Engineer: The surface this nanobody covers is a mostly helical face, with adjoining loops, on a dinitrogenase iron-molybdenum cofactor biosynthesis domain-containing protein from Prolixibacter.

The target sequence is: MKTIITSKGSELTALFEKRFGRAAYYCIYDENSESISFIPNEQANAHGGAGTNAAGKMLELGIERIVSGDIGPKAKDVLEKFDVEMISLTDTGQTIEQIIRQLKTK

The starting nanobody is: QVQLQESGGGLVQAGGSLRLSCAASGNINGGFILGWYRQAPGKEREFVAGIFAERTKEADSVKGRFTISRDNAKNTVYLQMNSLKPEDTAVYYCAAEDLILGTTYWGQGTQVTVSS

A model of the two together, with the target as the first chain:
């Protein structure tokens, strides 16, 4: 399963970002290979369409699950059409590493 | 503007196969979800299959029997329909959904009739 976590930075110690389309980075966690990588969001400062652009990017990357906070309704519709799971977190004080540990265990 | 034209419909016996084609005019590269929908008489139009970039989704009712694909060089979307059933009888529509604008462009439809 490939999971995206919206991040404020490009390292495991970075804080979680609740904004989906406006996150500075996306952390890609592949559960099968246990690989972790970060990509910058080139569209974080776009005038409109940030959420739907991000949704399209997730589909291109083969993402099956998104961990974020604020996902707009148009982006949700696109992601649901292709069966992307969405997990919404309200606690923004966690690091990316802490969230990955939670995804690995209960 | 995007214009869509379906072809390949017709009458086929149960268990048979058809391939539908949808030729697009205009730029449908990037930013569009391309798909097939169908509508039987007296029923609502329902999703059959969709494609965005390399990612595909077929509806549960046709999964394993129908396959959506795309030829970017020909600006064409296909629906390969195998193991056809009488319940698949419908008008099939090609659609292009613009992700940025939210506008959906529709073809005229092509009739598929599956007889027992």
């Amino acid at each position: 399963m490939k999971t995206i976590i919206t991040s404020k930075g490009s390292e495991l110690t970075a804080l979680f970002e609740k904004r989906f389309g406006r996150a500075a980075y996306y952390c890609i966690y592949d559960e099968n290979s246990e690989s972790i990588s970060f990509i910058p969001n080139e569209q974080a400062n776009a005038h409109g369409g940030a959420g739907t652009n991000a949704a399209g990017k997730m589909l291109e990357l083969g993402i099956e699950r998104i961990v974020s906070g604020d996902i707009g309704p148009k982006a949700k519709d696109v992601l649901e059409k292709f069966d992307v799971e969405m997990i919404s977190l309200t606690d923004t004080g966690q690091t990316i590493e802490q969230i990955i540990r939670q995804l690995k265990t209960k | 503007q995007v214009q869509l034209q379906e072809s390949g419909g017709g009458l086929v016996q149960a268990g048979g196969s058809l391939r539908l084609s949808c030729a697009a005019s205009g730029n449908i590269n990037g930013g569009f979800i391309l798909g097939w929908y169908r509508q039987a008489p007296g029923k609502e139009r329902e999703f059959v299959a969709g494609i965005f970039a390399e990612r595909t989704k077929e509806a549960d009712s046709v999964k394993g029997r129908f396959t959506i694909s795309r030829d970017n060089a020909k600006n064409t979307v296909y629906l390969q329909m195998n193991s056809l059933k009488p319940e698949d009888t419908a008008v099939y529509y090609c659609a292009a959904e613009d992700l940025i604008l939210g506008t959906t462009y529709w073809g005229q439809g092509t009739q598929v009739t599956v007889s027992s």

Numbering runs sequentially along each chain, not by an antibody scheme. How should I read the results?

Analyst: All structures and binding effects here are model predictions, and experiments might show otherwise. Each round mutates the nanobody and is compared with the incumbent, the best design so far.

Engineer: Take Ile33→Tyr, in CDR1. The isoleucine rests against the target's Val78 and Phe82. What happens?

Analyst: The mutation is predicted to be strongly deleterious, and no reliable binding pose emerges. A large ring with a hydroxyl probably fits this hydrophobic spot poorly.

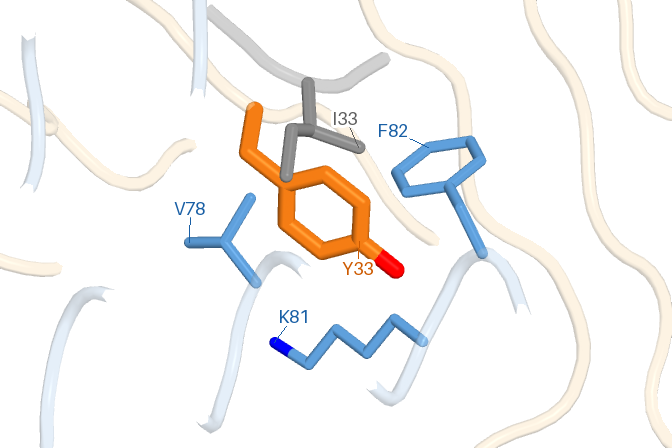
Ile33→Tyr beside target Val78, Lys81 and Phe82, with the old side chain gray, the new one orange and target residues blue. These views use one predicted model apiece and draw its polar contacts as dashes; some don't hold up in repeat predictions, and the text doesn't count them.

Engineer: And Arg55→Val/Lys57→Arg/Glu97→Tyr? In CDR2, Arg55 lies against target Leu59 and Phe82 and hydrogen-bonds to the backbone of Ile63 and Phe82, while Lys57 touches Phe82 and forms a salt bridge with Asp83. CDR3's Glu97 pairs with target Lys81.

Analyst: Together they are predicted to be deleterious, leaving the pose uncertain. Valine cannot make arginine's side-chain hydrogen bonds, nor tyrosine a salt bridge, but no single mutation can be blamed.

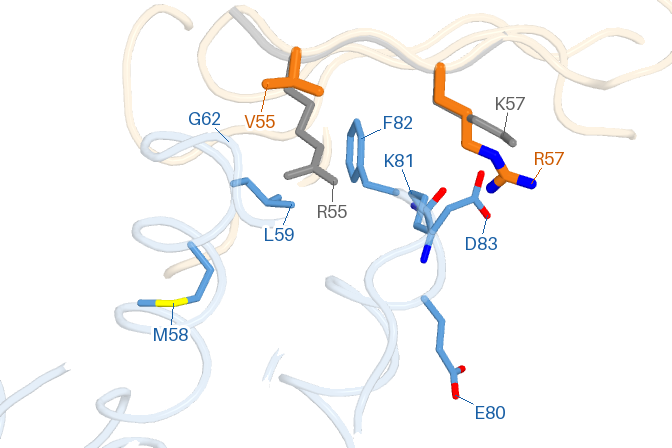
Arg55→Val and Lys57→Arg laid onto the earlier pose, near target Leu59, Phe82 and Asp83.

Engineer: What about Lys57→Tyr alone, replacing the lysine that meets target Phe82 and Asp83?

Analyst: The prediction is heavily deleterious, with no dependable pose. A rigid aromatic ring may be too bulky here.

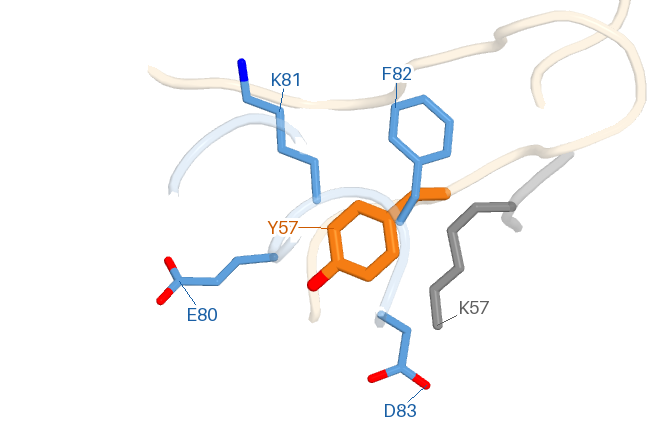
Lys57→Tyr near target Lys81, Phe82 and Asp83.

Engineer: Lys57→Gln changes that same lysine, with its salt bridge to Asp83. How does it fare?

Analyst: It is predicted to be beneficial and becomes the incumbent. Gln57 packs against target Lys81 and Phe82, so the salt bridge appears dispensable. Removing a positive charge near Lys81 may help.

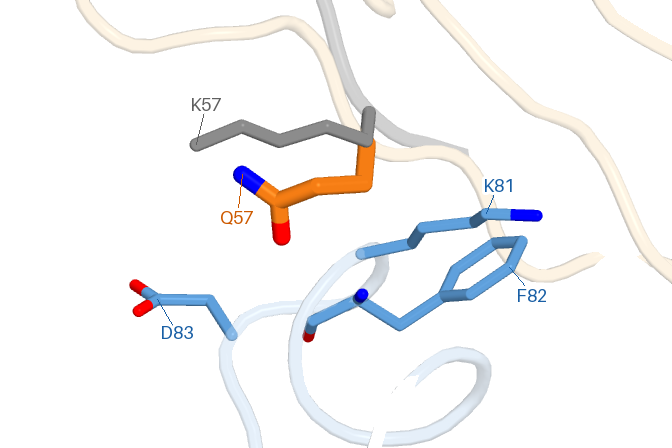
Lys57→Gln with target Lys81, Phe82 and Asp83.

Engineer: CDR2's Phe52 covers target Gly56, Leu59, Glu60 and Phe82. What does Phe52→Met do?

Analyst: The predicted effect is neutral, so Phe52 stays. Methionine keeps all those contacts except Phe82, suggesting that another sizable hydrophobe can serve. Elsewhere, the binder's Lys63 pairs with target Asp83, though binder Asp60 brings a like charge close.

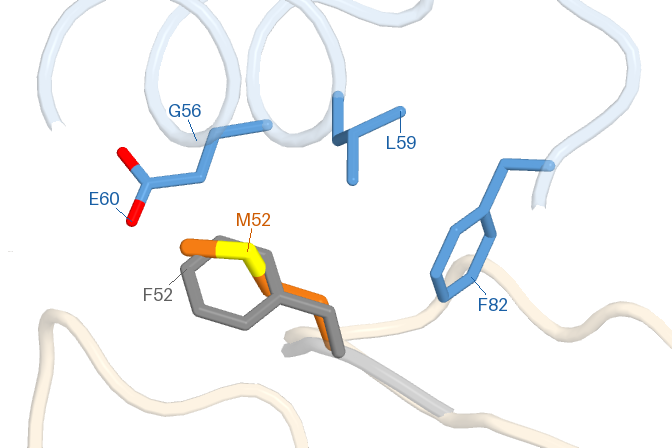
Phe52→Met with target Gly56, Leu59, Glu60 and Phe82.

Engineer: How about Ile33→Ser, where isoleucine meets target Val78 and Phe82?

Analyst: That is predicted to be deleterious. Serine only grazes Phe82. Binder Tyr37 gains contact with target Lys81, and binder Leu99 a backbone hydrogen bond with Asn53, but these apparently cannot replace the lost hydrophobic packing.

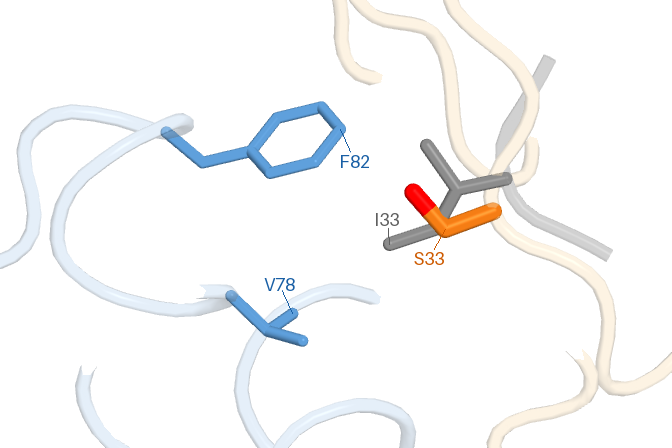
Ile33→Ser with target Val78 and Phe82.

Engineer: And Ile33→Val, against the same two residues?

Analyst: This one comes out neutral in the predictions, and Ile33 remains. Valine loses Val78 but holds Phe82, which may be why it is tolerated better than serine.

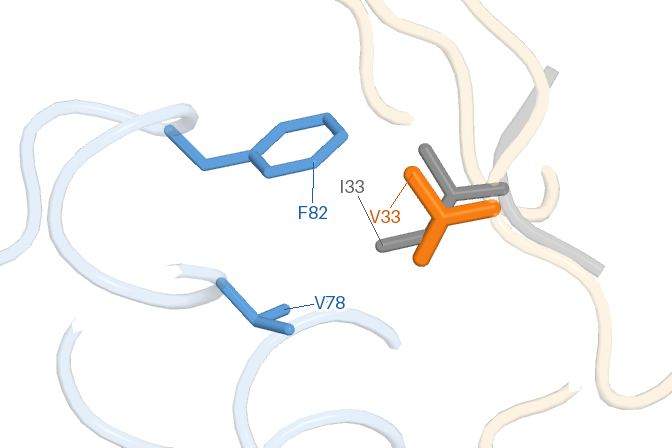
Ile33→Val with target Val78 and Phe82.

Engineer: In CDR3, Gly102 only brushes target Lys74. What comes of Gly102→Tyr?

Analyst: It is predicted to be neutral and is not kept. The ring lies against target Thr52 and Lys74, so there seems to be room, but the added contact brings no evident gain.

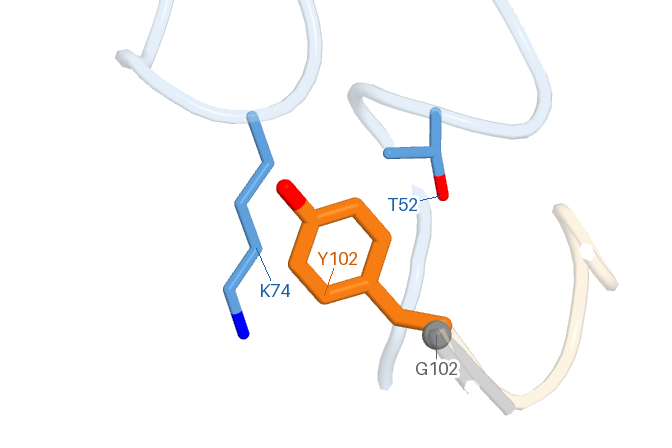
Gly102→Tyr with target Thr52 and Lys74.

Engineer: Consider Arg55→Ser/Glu97→Gln/Gly102→Pro. Arg55 engages target Leu59, Ile63 and Phe82, Glu97 pairs with Lys81, and Gly102 skims Lys74.

Analyst: The combination is predicted to be severely deleterious, without a trustworthy pose. Serine lacks arginine's reach, glutamine lacks the charge, and proline constrains the loop. Any of these could contribute.

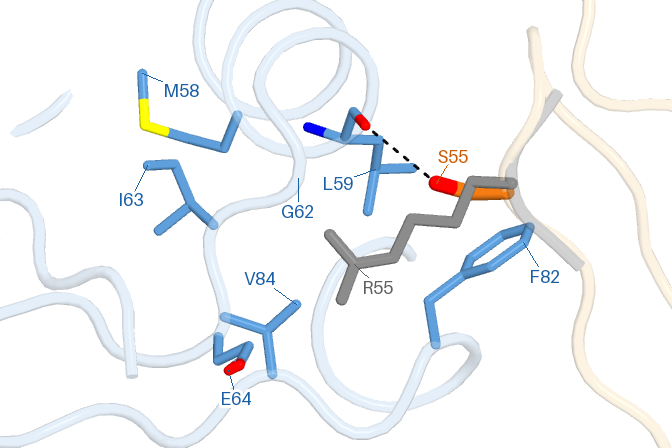
Arg55→Ser near target Leu59, Ile63 and Phe82.

Engineer: What if Phe52→Gly removes the ring that sits on target Gly56, Leu59, Glu60 and Phe82?

Analyst: A large deleterious effect is predicted, and no convincing pose remains. Unlike methionine, glycine offers no side chain to cover that patch, which likely explains the difference.

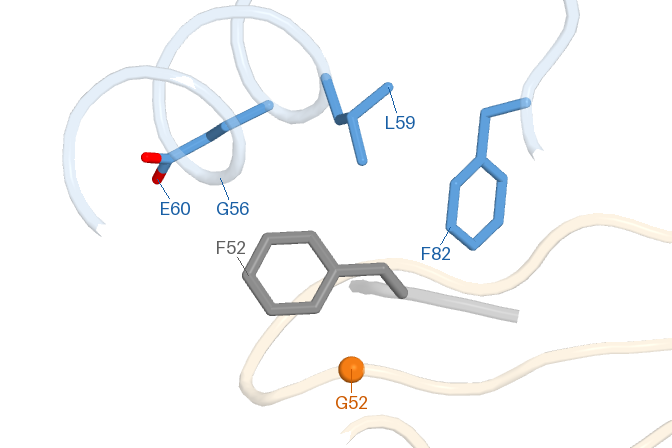
Phe52→Gly with target Gly56, Leu59, Glu60 and Phe82.

Engineer: What about Gly102→Asn, at the glycine that just reaches target Lys74?

Analyst: Neutral is the prediction, so the incumbent stands. Asparagine settles against Lys74, but as with tyrosine, touching that lysine seems to count for little.

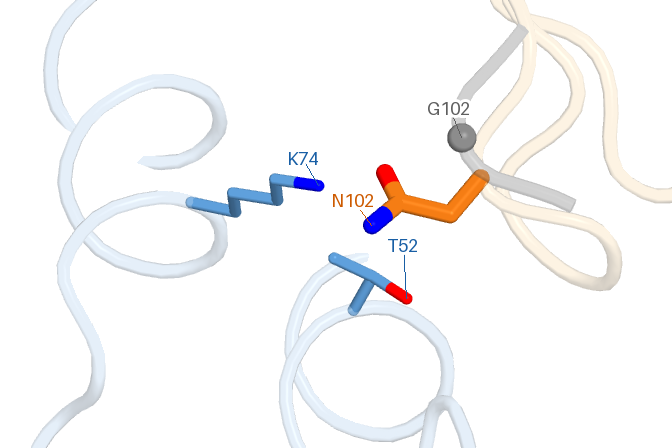
Gly102→Asn with target Thr52 and Lys74.

Engineer: Ile33→Arg replaces the side chain on target Val78 and Phe82. What is the result?

Analyst: It is predicted to be sharply deleterious, with no credible pose. A long, charged side chain probably suits neither the hydrophobic contact nor the nearby positive Lys81.

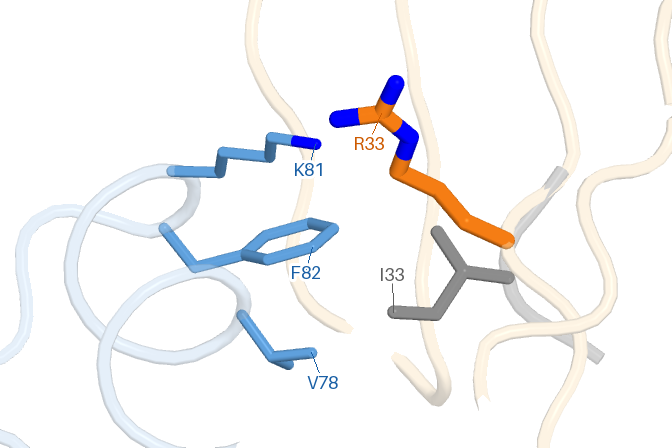
Ile33→Arg with target Val78, Lys81 and Phe82.

Engineer: The incumbent's Gln57 leans on target Lys81 and Phe82. How does Gln57→Asn compare?

Analyst: The predictions rate it beneficial, making it the new incumbent. Asn57 keeps Phe82 and hydrogen-bonds to both Asp83 and the Lys81 backbone. The shorter amide seems better placed for these partners. Binder Lys63 also gains a salt bridge with Asp83, while binder Asp60 comes near that same negative charge.

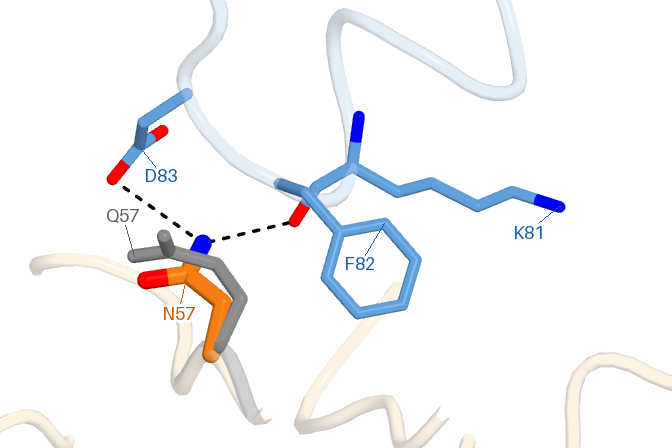
Gln57→Asn with target Lys81, Phe82 and Asp83.

Engineer: Now Ile33→Arg/Ala53→Lys/Arg55→Pro. Ile33 contacts target Val78 and Phe82, CDR2's Ala53 grazes Glu60, and Arg55 engages Leu59, Ile63 and Phe82.

Analyst: This set is predicted to be strongly deleterious, and its pose is unresolved. Arginine at 33 was already damaging alone, so we learn little about the other two mutations.

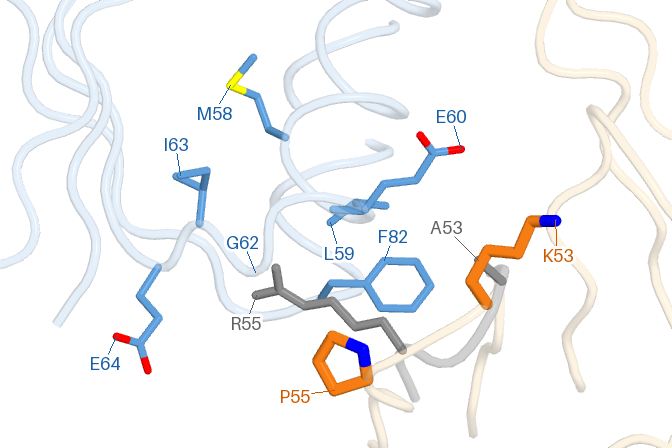
Arg55→Pro and Ala53→Lys laid onto the earlier pose, near target Leu59, Glu60, Ile63 and Phe82.

Engineer: And Ile33→Phe/Gly50→Ser/Ile100→Leu? Besides Ile33 on target Val78 and Phe82, CDR2's Gly50 lightly touches Phe82, and CDR3's Ile100 skims Gly49 and Asn53.

Analyst: Again the predicted outcome is very deleterious, with no reliable pose. Crowding around Phe82 is plausible, given the result with tyrosine at 33, but the three effects cannot be separated.

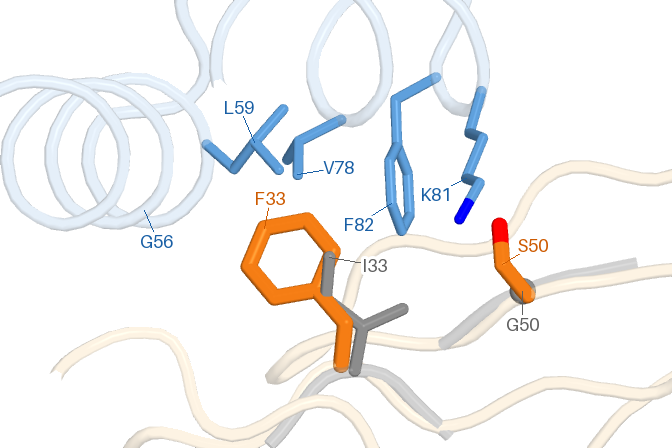
Ile33→Phe and Gly50→Ser near target Val78, Lys81 and Phe82.

Engineer: What does Ile33→Leu do to the contact with target Val78 and Phe82?

Analyst: It is predicted to be beneficial and is carried forward. Leucine keeps both partners, and its different branching may fit them better. Binder Tyr37 gains packing on Lys81 and Leu99 a backbone hydrogen bond with Asn53, while Arg55 loses its bond to the Phe82 backbone. Both gains also appeared with serine, so they cannot alone explain the benefit.

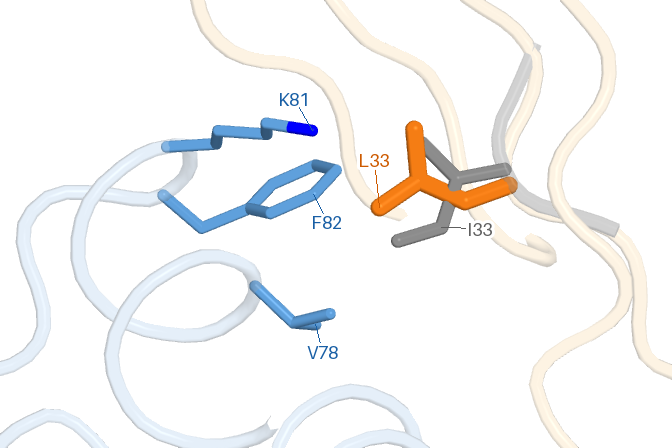
Ile33→Leu with target Val78, Lys81 and Phe82.

Engineer: In this incumbent, Phe52 rests on target Gly56, Leu59 and Glu60. What about Phe52→Ser?

Analyst: The effect is predicted to be heavily deleterious. Serine makes only glancing contact with Leu59 and Phe82, and the binder's Leu33 loses Val78. As with glycine, missing hydrophobic bulk is the likely cause.

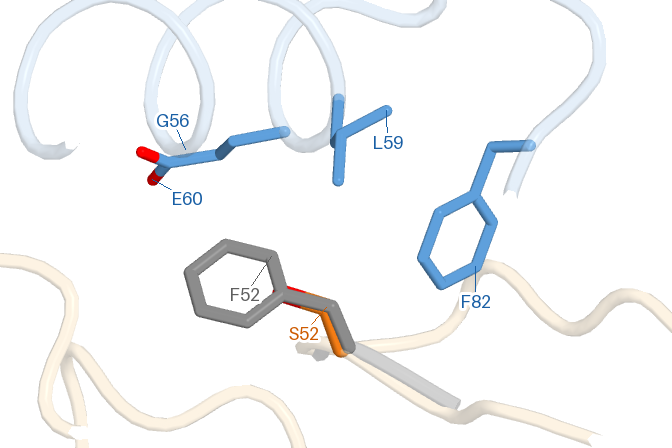
Phe52→Ser with target Gly56, Leu59, Glu60 and Phe82.

Engineer: How about Ala53→Gly/Leu101→Glu/Gly102→Glu? Ala53 brushes target Glu60, CDR3's Leu101 has no lasting contact, and Gly102 grazes Lys74.

Analyst: The trio is predicted to be beneficial, and all three enter the incumbent. Glu102 packs against target Gly49 and Thr52 and hydrogen-bonds to Thr52, while Gly53 and Glu101 make no persistent contact. That bond may help, but no variant isolates it.

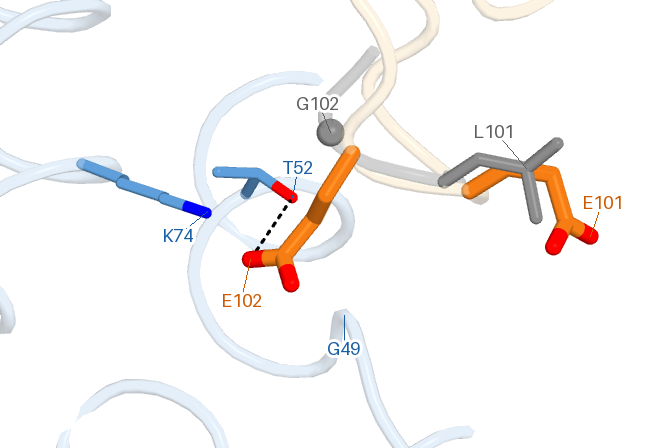
Gly102→Glu and Leu101→Glu near target Gly49, Thr52 and Lys74.

Engineer: And Gly50→Ile, where the glycine barely reaches target Phe82?

Analyst: The predictions make it strongly deleterious. Ile50 packs against Lys81 and Phe82, and binder Phe52 regains Phe82. However, binder Phe47 loses its contact with Lys81, Glu97 loses its salt bridge there, and Asp60 moves away from Asp83. The added bulk probably disrupts the arrangement around Lys81.

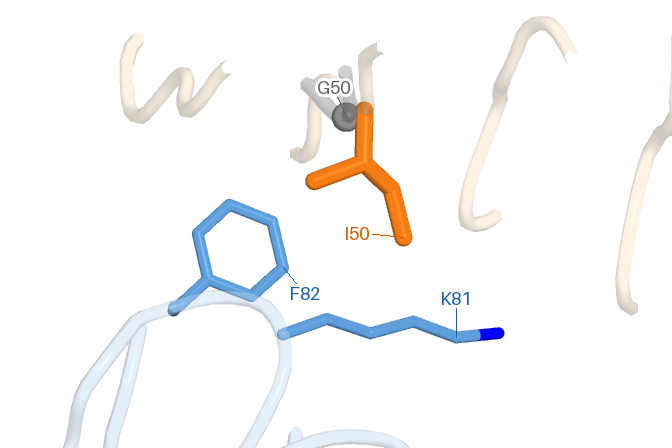
Gly50→Ile with target Lys81 and Phe82.

Engineer: Which design is best overall?

Analyst: The one carrying Ile33→Leu/Ala53→Gly/Lys57→Asn/Leu101→Glu/Gly102→Glu. It is predicted to be far better than the start, with a confidently modelled interface.

Its sequence is: QVQLQESGGGLVQAGGSLRLSCAASGNINGGFLLGWYRQAPGKEREFVAGIFGERTNEADSVKGRFTISRDNAKNTVYLQMNSLKPEDTAVYYCAAEDLIEETTYWGQGTQVTVSS

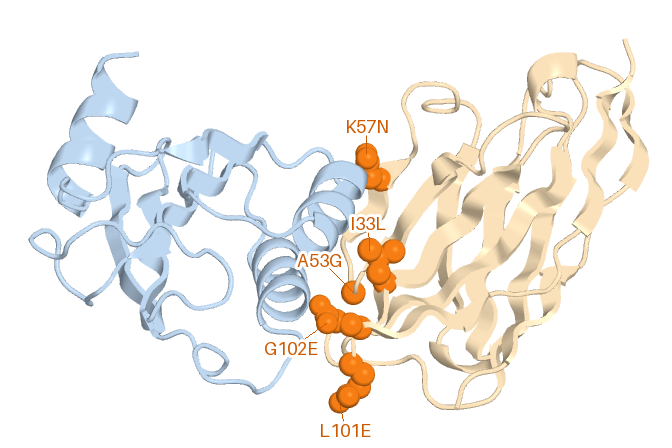
The final complex, with the target pale blue, the binder pale orange and side chains that differ from the start as orange spheres.

Engineer: So what does this target want from a binder?

Analyst: The predictions favor hydrophobic side chains of the right size around the target's Val78, Phe82 and Leu59. Binder position 33 does best with leucine and tolerates isoleucine or valine, while serine, tyrosine and arginine fare poorly. Position 52 needs bulk, from phenylalanine or methionine, rather than glycine or serine. At 50, glycine leaves room that isoleucine seems to crowd.

Around that core, they favor a neutral amide at 57, especially asparagine bonding to target Asp83 and the Lys81 backbone, and disfavor tyrosine. Binder Tyr37, Phe47 and Glu97 surround target Lys81, and binder Leu99 lies against Thr52 and Val78. Arg55 and Glu97 look worth keeping, though they were only changed in combinations. Position 102 is permissive, with glutamate reaching Thr52 in the best design. Avoid adding bulk merely to gain contacts, especially where it could cost the interactions with Lys81.